A nanobody against a DUF1653 domain-containing protein

A tyrosine, with a phenylalanine as its neighbour, marks a loop on the target, a DUF1653 domain-containing protein from the TACK group. Every structure and binding effect described here is computed, and none is measured.

Target sequence: MTEDKFKNEKIKLTPETGFNLVGMDYFAEPGNQLYLVEHFEMYQDALNAKKDRKNPDEYFVLYKGTGEEFFCR

Starting nanobody: QVQLQESGGGSVQAGGSLRLSCVASGSTSGIKLMDWYRQAPGKQRELVAGIKRDGSTKYGDFVKGRFTISRDNAKNTVYLQMDSLKPEDTAVYYCAAKVLDSGLDLEDYWGHGTQVTVSS

Structure prediction before any mutation:
Amino acid sequence: MTEDKFKNEKIKLTPETGFNLVGMDYFAEPGNQLYLVEHFEMYQDALNAKKDRKNPDEYFVLYKGTGEEFFCR
Amino acid sequence: QVQLQESGGGSVQAGGSLRLSCVASGSTSGIKLMDWYRQAPGKQRELVAGIKRDGSTKYGDFVKGRFTISRDNAKNTVYLQMDSLKPEDTAVYYCAAKVLDSGLDLEDYWGHGTQVTVSS
């Protein structure tokens, strides 16, 4: 059986309420690739924080969705 | 799906040079990182070099400036320039790619490997 370590990172970093800005370290080992930057109560605040990063494409906003998938931007 | 094809391996005397190439094809727009790994018989696979889409690089500690990774984005190709080769560099060298899709799903793809043999 193969455990999807990256999927588990997403689950751990997806907040029950609100929005988490998370970063991606592509050079890190599976299980250590995502890291929490900051939690926000408002989506736009998380999105603005992402856009202010030098490399916005390496940051994502995670939040609880309505189905089996997690939203990220 | 991404396919990776390595080339440029072969036999060389110690102190010599080789240049490996890895061409990516298929759904390449999501590739975020391309790496070279190597594996010698009886050893674990180890990172040689990696390059992100933004051009930043990382090297394994054993490289010590002897190898240089580079890329040509227009050709979806990465290169590994290997200089000052030593017999302990003898291994199968694998190209790998990390692909991130729109759902924040990270996938790894691997090439078939190319043999590098360094004779004393």
């Amino acid at each position: 059986m193969t455990e999807d370590k990256f999927k588990n990172e997403k689950i751990k970093l997806t907040p029950e309420t609100g929005f988490n800005l998370v970063g991606m370290d592509y050079f890190a080992e599976p299980g250590n690739q995502l890291y929490l930057v900051e939690h926000f109560e408002m989506y736009q605040d998380a999105l603005n924080a992402k856009k202010d990063r030098k490399n916005p494409d390496e940051y994502f906003v995670l939040y609880k969705g309505t189905g089996e998938e997690f939203f990220c931007r | 799906q991404v396919q990776l094809q390595e080339s440029g391996g072969g036999s060389v005397q110690a102190g010599g040079s080789l240049r490996l190439s890895c061409v990516a094809s298929g759904s390449t727009s999501g590739i975020k990182l391309m790496d070279w790994y190597r594996q010698a018989p009886g050893k674990q696979r180890e990172l040689v070099a990696g390059i992100k889409r933004d051009g930043s690089t990382k090297y394994g500690d054993f490289v010590k400036g002897r190898f240089t990774i580079s890329r040509d984005n227009a050709k979806n190709t990465v290169y590994l320039q290997m200089d000052s080769l030593k017999p302990e560099d003898t291994a199968v060298y694998y190209c790998a790619a990390k692909v991130l899709d729109s759902g924040l799903d990270l996938e790894d793809y691997w090439g078939h490997g190319t043999q590098v043999t360094v004779s004393s």

Numbering runs sequentially along each chain, with no antibody scheme. That aromatic pair is target Y26 and F27, and at the outset the nanobody's CDR1 and CDR2 lie against it. CDR3 reaches toward helix residues F6 and K10 and strand residue F60. Replacements are always in the nanobody, and each variant is compared with the baseline, the best design so far.

1. S29F/S56D leaves the modelled interaction about the same. Position 29 in CDR1 makes no lasting target contact as either serine or phenylalanine, and position 56 in CDR2 only grazes target F27 before and after. Neither the ring nor the charge finds a partner, and the baseline stays.

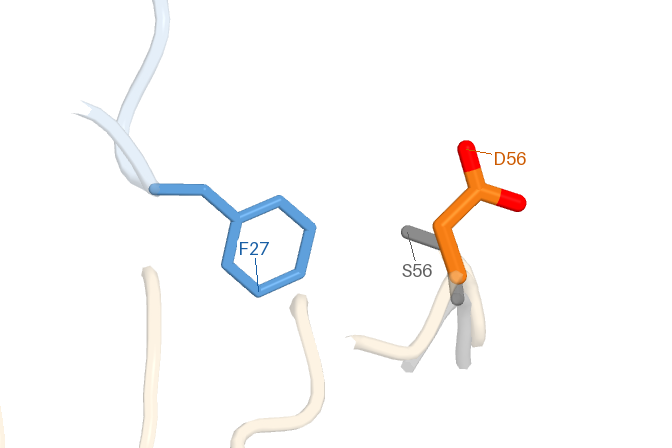
S56D beside target F27, with the old side chain in gray, the new one in orange and target residues in blue. Throughout, dashed lines are the polar contacts of just the one model drawn; the text goes by what most predictions agree on, which may be fewer bonds.

2. G50D/K98Y is strongly disfavored by the calculation. In the baseline, G50 of CDR2 brushes target F27, and K98 of CDR3 brushes target Y26 and Q33. The variant cannot be placed reliably, so its contacts are unknown. Both replacements add bulk near the aromatic loop, and crowding is a plausible cause.

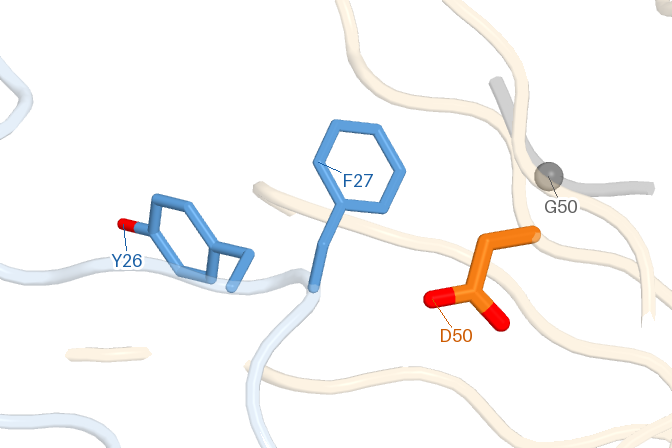
G50D with target Y26 and F27.

3. L100K/L104W is much less likely to bind, by the model. Both CDR3 leucines rest on target F60, and L104 also meets target F6, K10 and C72, with a backbone hydrogen bond to K10. No dependable complex emerges. Lysine may put charge on a greasy surface, or tryptophan may be too large.

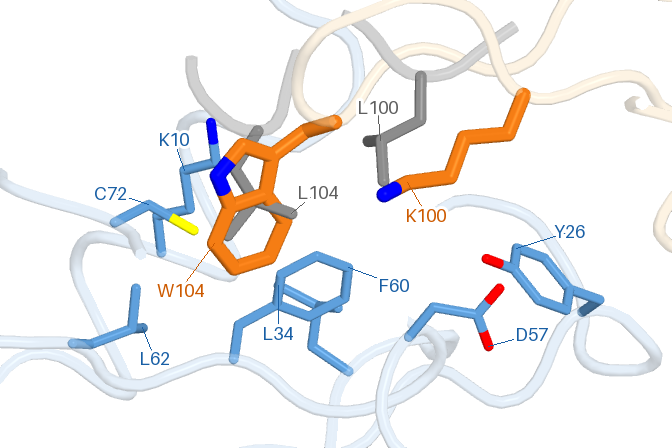
L104W and L100K among target residues including K10, Y26, F60 and C72.

4. K58N/S102T/L106V underperforms by a wide margin in silico. Nanobody K58 had lain against target F27, S102 had skimmed target C72, and L106 had pressed on target F6 and Y26. The new binding mode is uncertain. Shortening the side chains at 58 and 106 could withdraw nonpolar surface from these rings, though the effects cannot be separated.

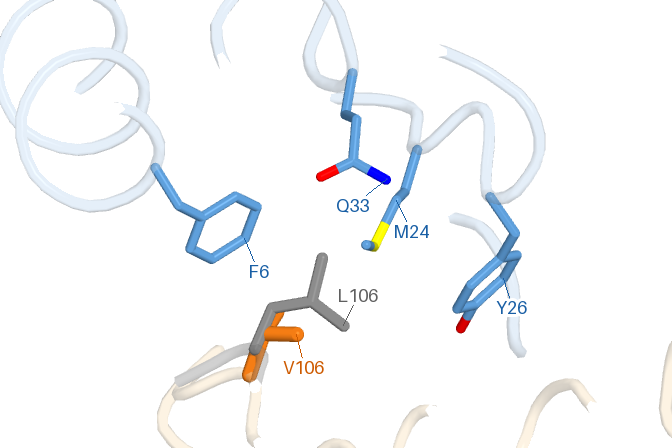
L106V with target F6, M24, Y26 and Q33.

5. With L104F/D105V, the modelled interaction gets stronger. F104 keeps target F6, K10 and F60 and the backbone hydrogen bond, trades C72 for F71, and extends to M24, L34 and L62. V105 gives up the aspartate's salt bridge to target K10 and only brushes F6 and K10. Fuller occupation of a hydrophobic pocket seems a reasonable explanation, although neither replacement is tested alone. Both enter the baseline.

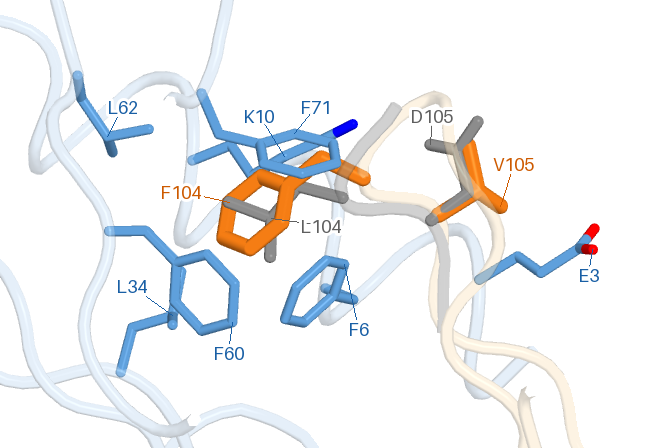
L104F and D105V with target residues including F6, K10, L34, F60 and L62.

6. The calculation heavily disfavors L100E/S102T/F104I/E107D, and finds no trustworthy arrangement for it. Baseline L100 sits on target M24 and F60 while F104 occupies the pocket. S102 merely skims target F71, and E107 has no stable contact. A carboxylate on that nonpolar patch and a branched isoleucine in place of the flat ring are the likelier liabilities.

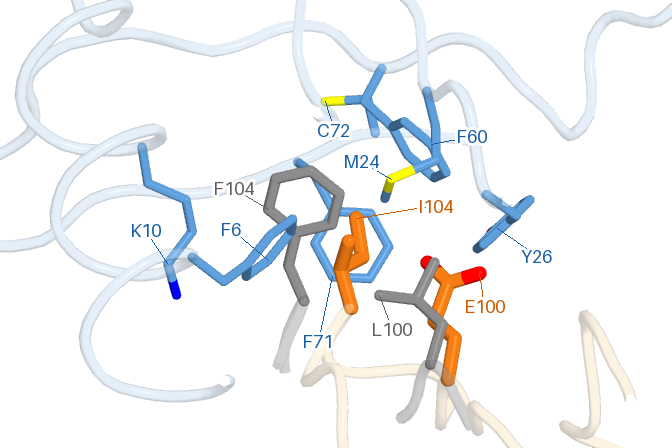
F104I and L100E laid onto the earlier design's pose, with target residues including F6, M24 and F60.

7. M34R/S56I/D101Y outperforms the baseline in silico. Nanobody position 34 has no steady contact either way, and I56 grazes target F27 much as serine did. Y101 loses the aspartate's faint touch on target F71, while L100 slips off target M24. These contacts do not explain the gain. All three replacements are carried forward.

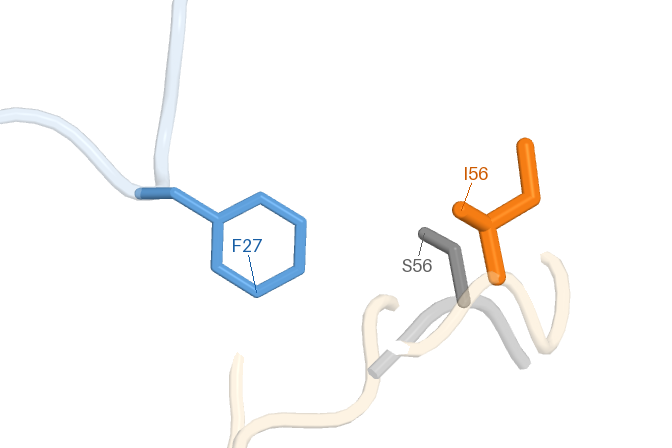
S56I next to target F27.

8. G50A/D54Y/F104Y/D108T makes the modelled interaction far weaker, with no convincing docked structure. Beforehand, G50 brushes target F27, D54 sits near the like charge of target E58, and D108 skims target P30. Any relief of that repulsion is not enough. Tyrosine at 104 would bring a hydroxyl into a largely nonpolar pocket, and even alanine may crowd position 50.

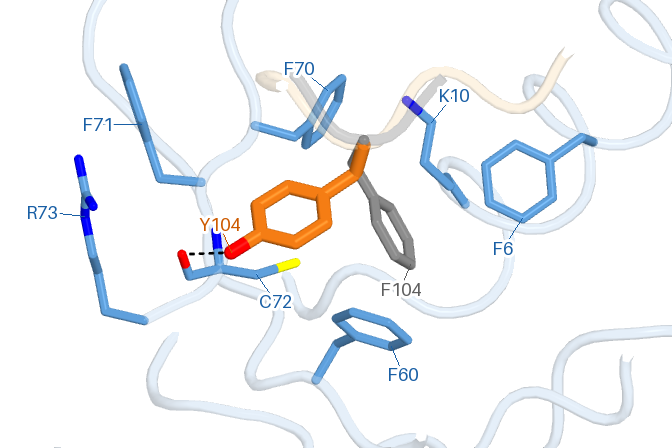
F104Y with target residues including F6, K10, F60 and C72.

9. By the model, L100I/V105A/L106F is far less likely to bind. In the baseline, L100 lies on target F60, V105 lightly meets F6 and K10, and L106 nestles among F6, M24 and Y26. The variant's position is unresolved. All these side chains stay hydrophobic, which suggests that shape matters along this stretch of CDR3.

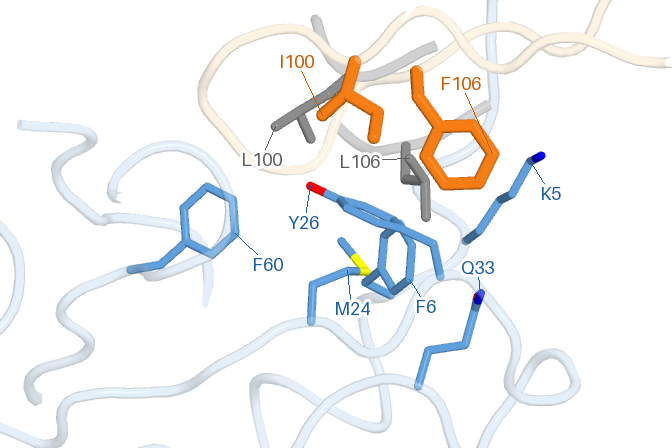
L106F and L100I with target residues including F6, M24, Y26 and F60.

10. G50F/K52N/L100I/F104S falls far below the baseline in silico and yields no reliable complex. Asparagine cannot keep the salt bridge from K52 to target E58, and serine would leave most of the F104 pocket empty. The variant also puts a ring where G50 brushes target F27 and reshapes the side chain resting on target F60. Any of these could contribute.

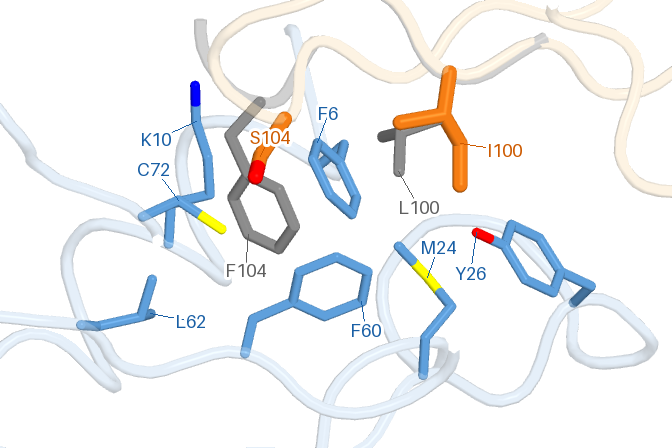
F104S and L100I laid onto the earlier design's pose, with target residues including F6, M24, F60 and L62.

11. L33V/K98T/L100M is sharply disfavored by the calculation. Nanobody V33 still lies on target Y26 and F27, and T98 still meets Y26, but M100 leaves target F60 for Y26. Meanwhile F104 loses target M24 and L106 loses Y26. CDR3 appears less well seated, with the effects spreading to unchanged residues.

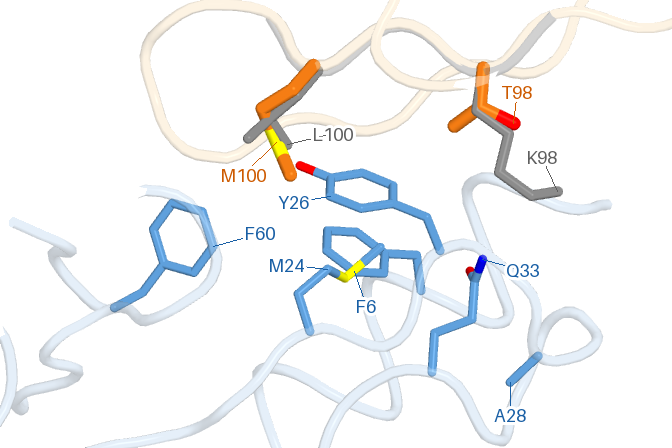
L100M and K98T with target residues including M24, Y26, Q33 and F60.

12. Y101R/S102G/F104L/V105D comes out roughly level in silico. Positions 101 and 102 make no persistent target contact before or after. L104 loses target M24 but holds the rest of the pocket, including L62, and the backbone hydrogen bond. D105 just touches target K10, without its earlier salt bridge. Leucine can evidently serve at 104 in this setting, and the baseline is unchanged.

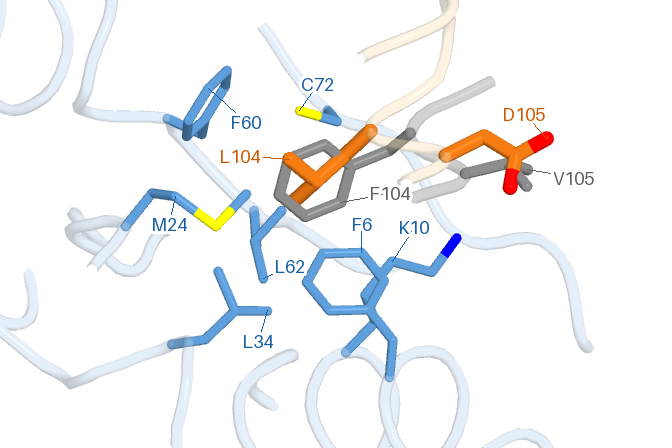
F104L and V105D with target residues including F6, K10, M24 and L62.

13. With F104L/D108E, the modelled interaction gets much weaker. This time L104 loses both target M24 and L62. E108 shifts from the aspartate's light touch on target P30 to lie against target K5, and G103 gains a backbone hydrogen bond to target K10. The loop may be sitting differently, with the pocket less filled. Given the previous variant, leucine alone cannot readily account for the drop.

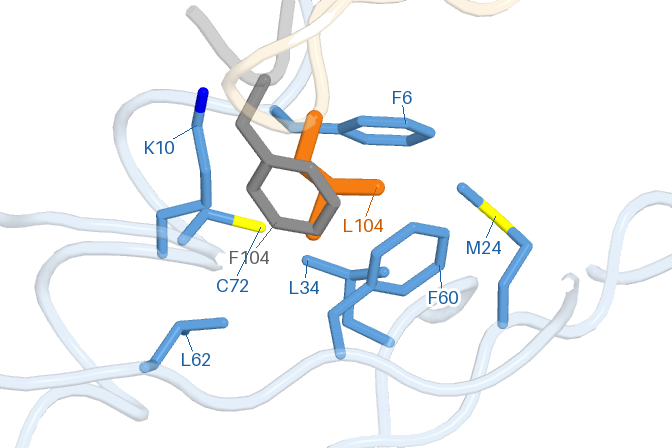
F104L with target F6, K10, M24, L34, F60, L62 and C72.

14. R53S/K58R/S102P/D108E is favored by the calculation. Nanobody R58 keeps the lysine's contact with target F27 and adds a hydrogen bond to its backbone, a good use of arginine's long, flat-ended side chain. I56 now settles against F27, and K98 gains hydrogen bonds to the backbone of target Y26 and A28. Positions 53 and 102 still lack steady contacts, and E108 only skims target P30, so glutamate there is not harmful in every setting. A closer hold on the aromatic loop probably explains the gain, and all four replacements join the baseline.

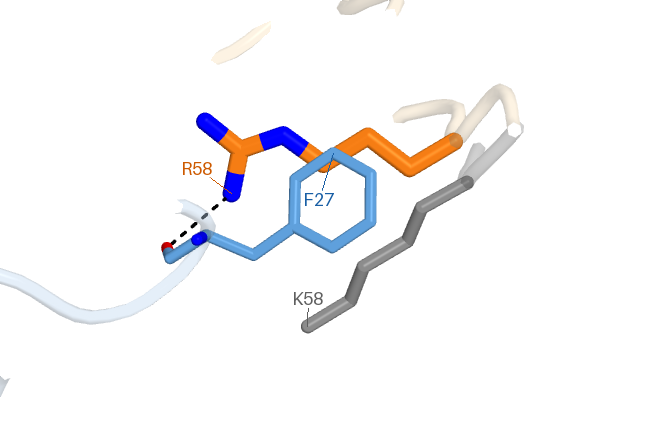
K58R beside target F27.

15. I56P/L100G/G103V/L106I underperforms badly in silico. P56 keeps target F27, and I106 keeps F6, M24 and Y26. G100, however, loses target F60 and only grazes Y26, while V103 brushes F60 and F70 where glycine brushed K10. K52 loses its salt bridge to target E58, and K98 its hydrogen bonds to target A28 and Q33. Removing the leucine at 100 may unseat CDR3 and disturb these polar contacts.

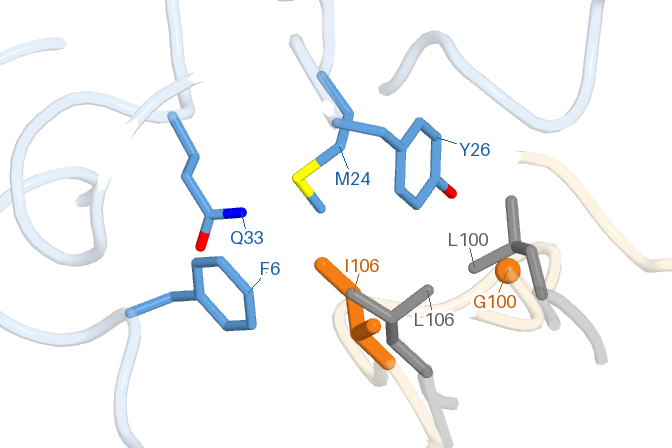
L106I and L100G, with the old binder laid onto the new pose, beside target F6, M24, Y26 and Q33.

16. The model finds I56L/F104R/V105I much less likely to bind and cannot place it with confidence. The replacements at 56, against target F27, and 105, lightly touching F6 and K10, are conservative. Arginine at 104 is the chief suspect, since it would bring positive charge into a hydrophobic pocket beside target K10.

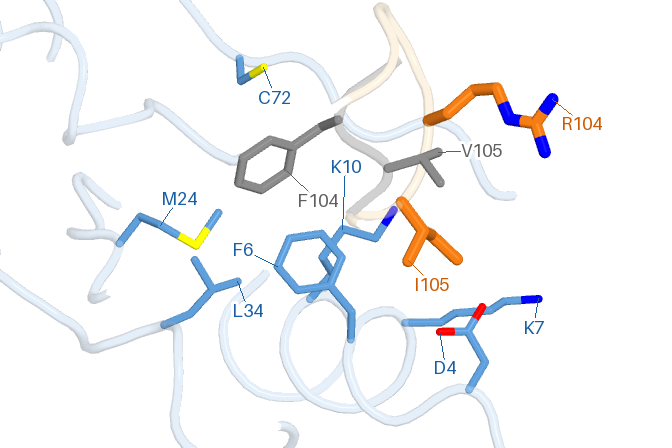
F104R and V105I laid onto the earlier design's pose, with target residues including F6, K10, M24 and L34.

The best design overall is variant 14, which carries M34R/R53S/S56I/K58R/D101Y/S102P/L104F/D105V/D108E. The calculation favors it far above the starting nanobody and predicts its interface with confidence.

Final nanobody: QVQLQESGGGSVQAGGSLRLSCVASGSTSGIKLRDWYRQAPGKQRELVAGIKSDGITRYGDFVKGRFTISRDNAKNTVYLQMDSLKPEDTAVYYCAAKVLYPGFVLEEYWGHGTQVTVSS

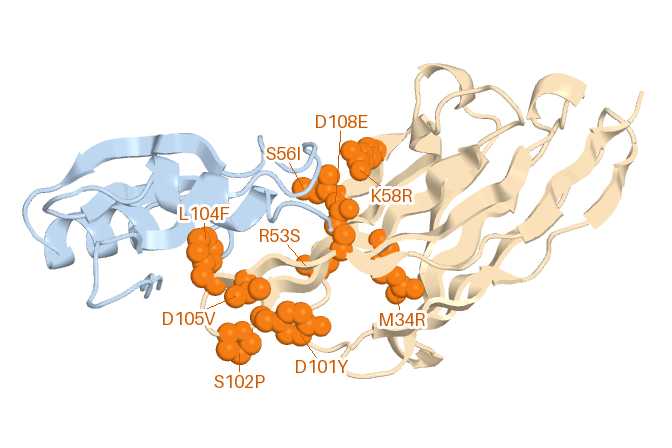
The whole final complex, with the target in pale blue, the nanobody in pale orange and side chains that differ from the start as orange spheres.

The predictions favor a binder that holds two neighbouring surfaces. One is the pocket formed by target F6, K10, M24, L34, F60, L62 and C72. It suits phenylalanine at nanobody position 104, with a backbone hydrogen bond to K10, although leucine sometimes suffices. Flanking leucines at 100 and 106 cover target F60 and the F6, M24 and Y26 patch, respectively.

The other is the loop bearing target Y26 and F27. Here the predictions favor nonpolar contact from nanobody L33, I56 and the stem of K32, together with long basic side chains. R58 and K98 donate hydrogen bonds to the loop's backbone, K98 also reaches target Q33, and K52 pairs with target E58. Nanobody D54 remains near that same glutamate, an unresolved repulsion.

The computed results argue against charged, polar, branched or oversized replacements for F104, against replacing L100 or L106, and against adding a side chain at G50. Those warnings all come from variants with several replacements, so they describe patterns and do not isolate single causes. Positions 101 and 102, which have no steady target contact, appear more forgiving.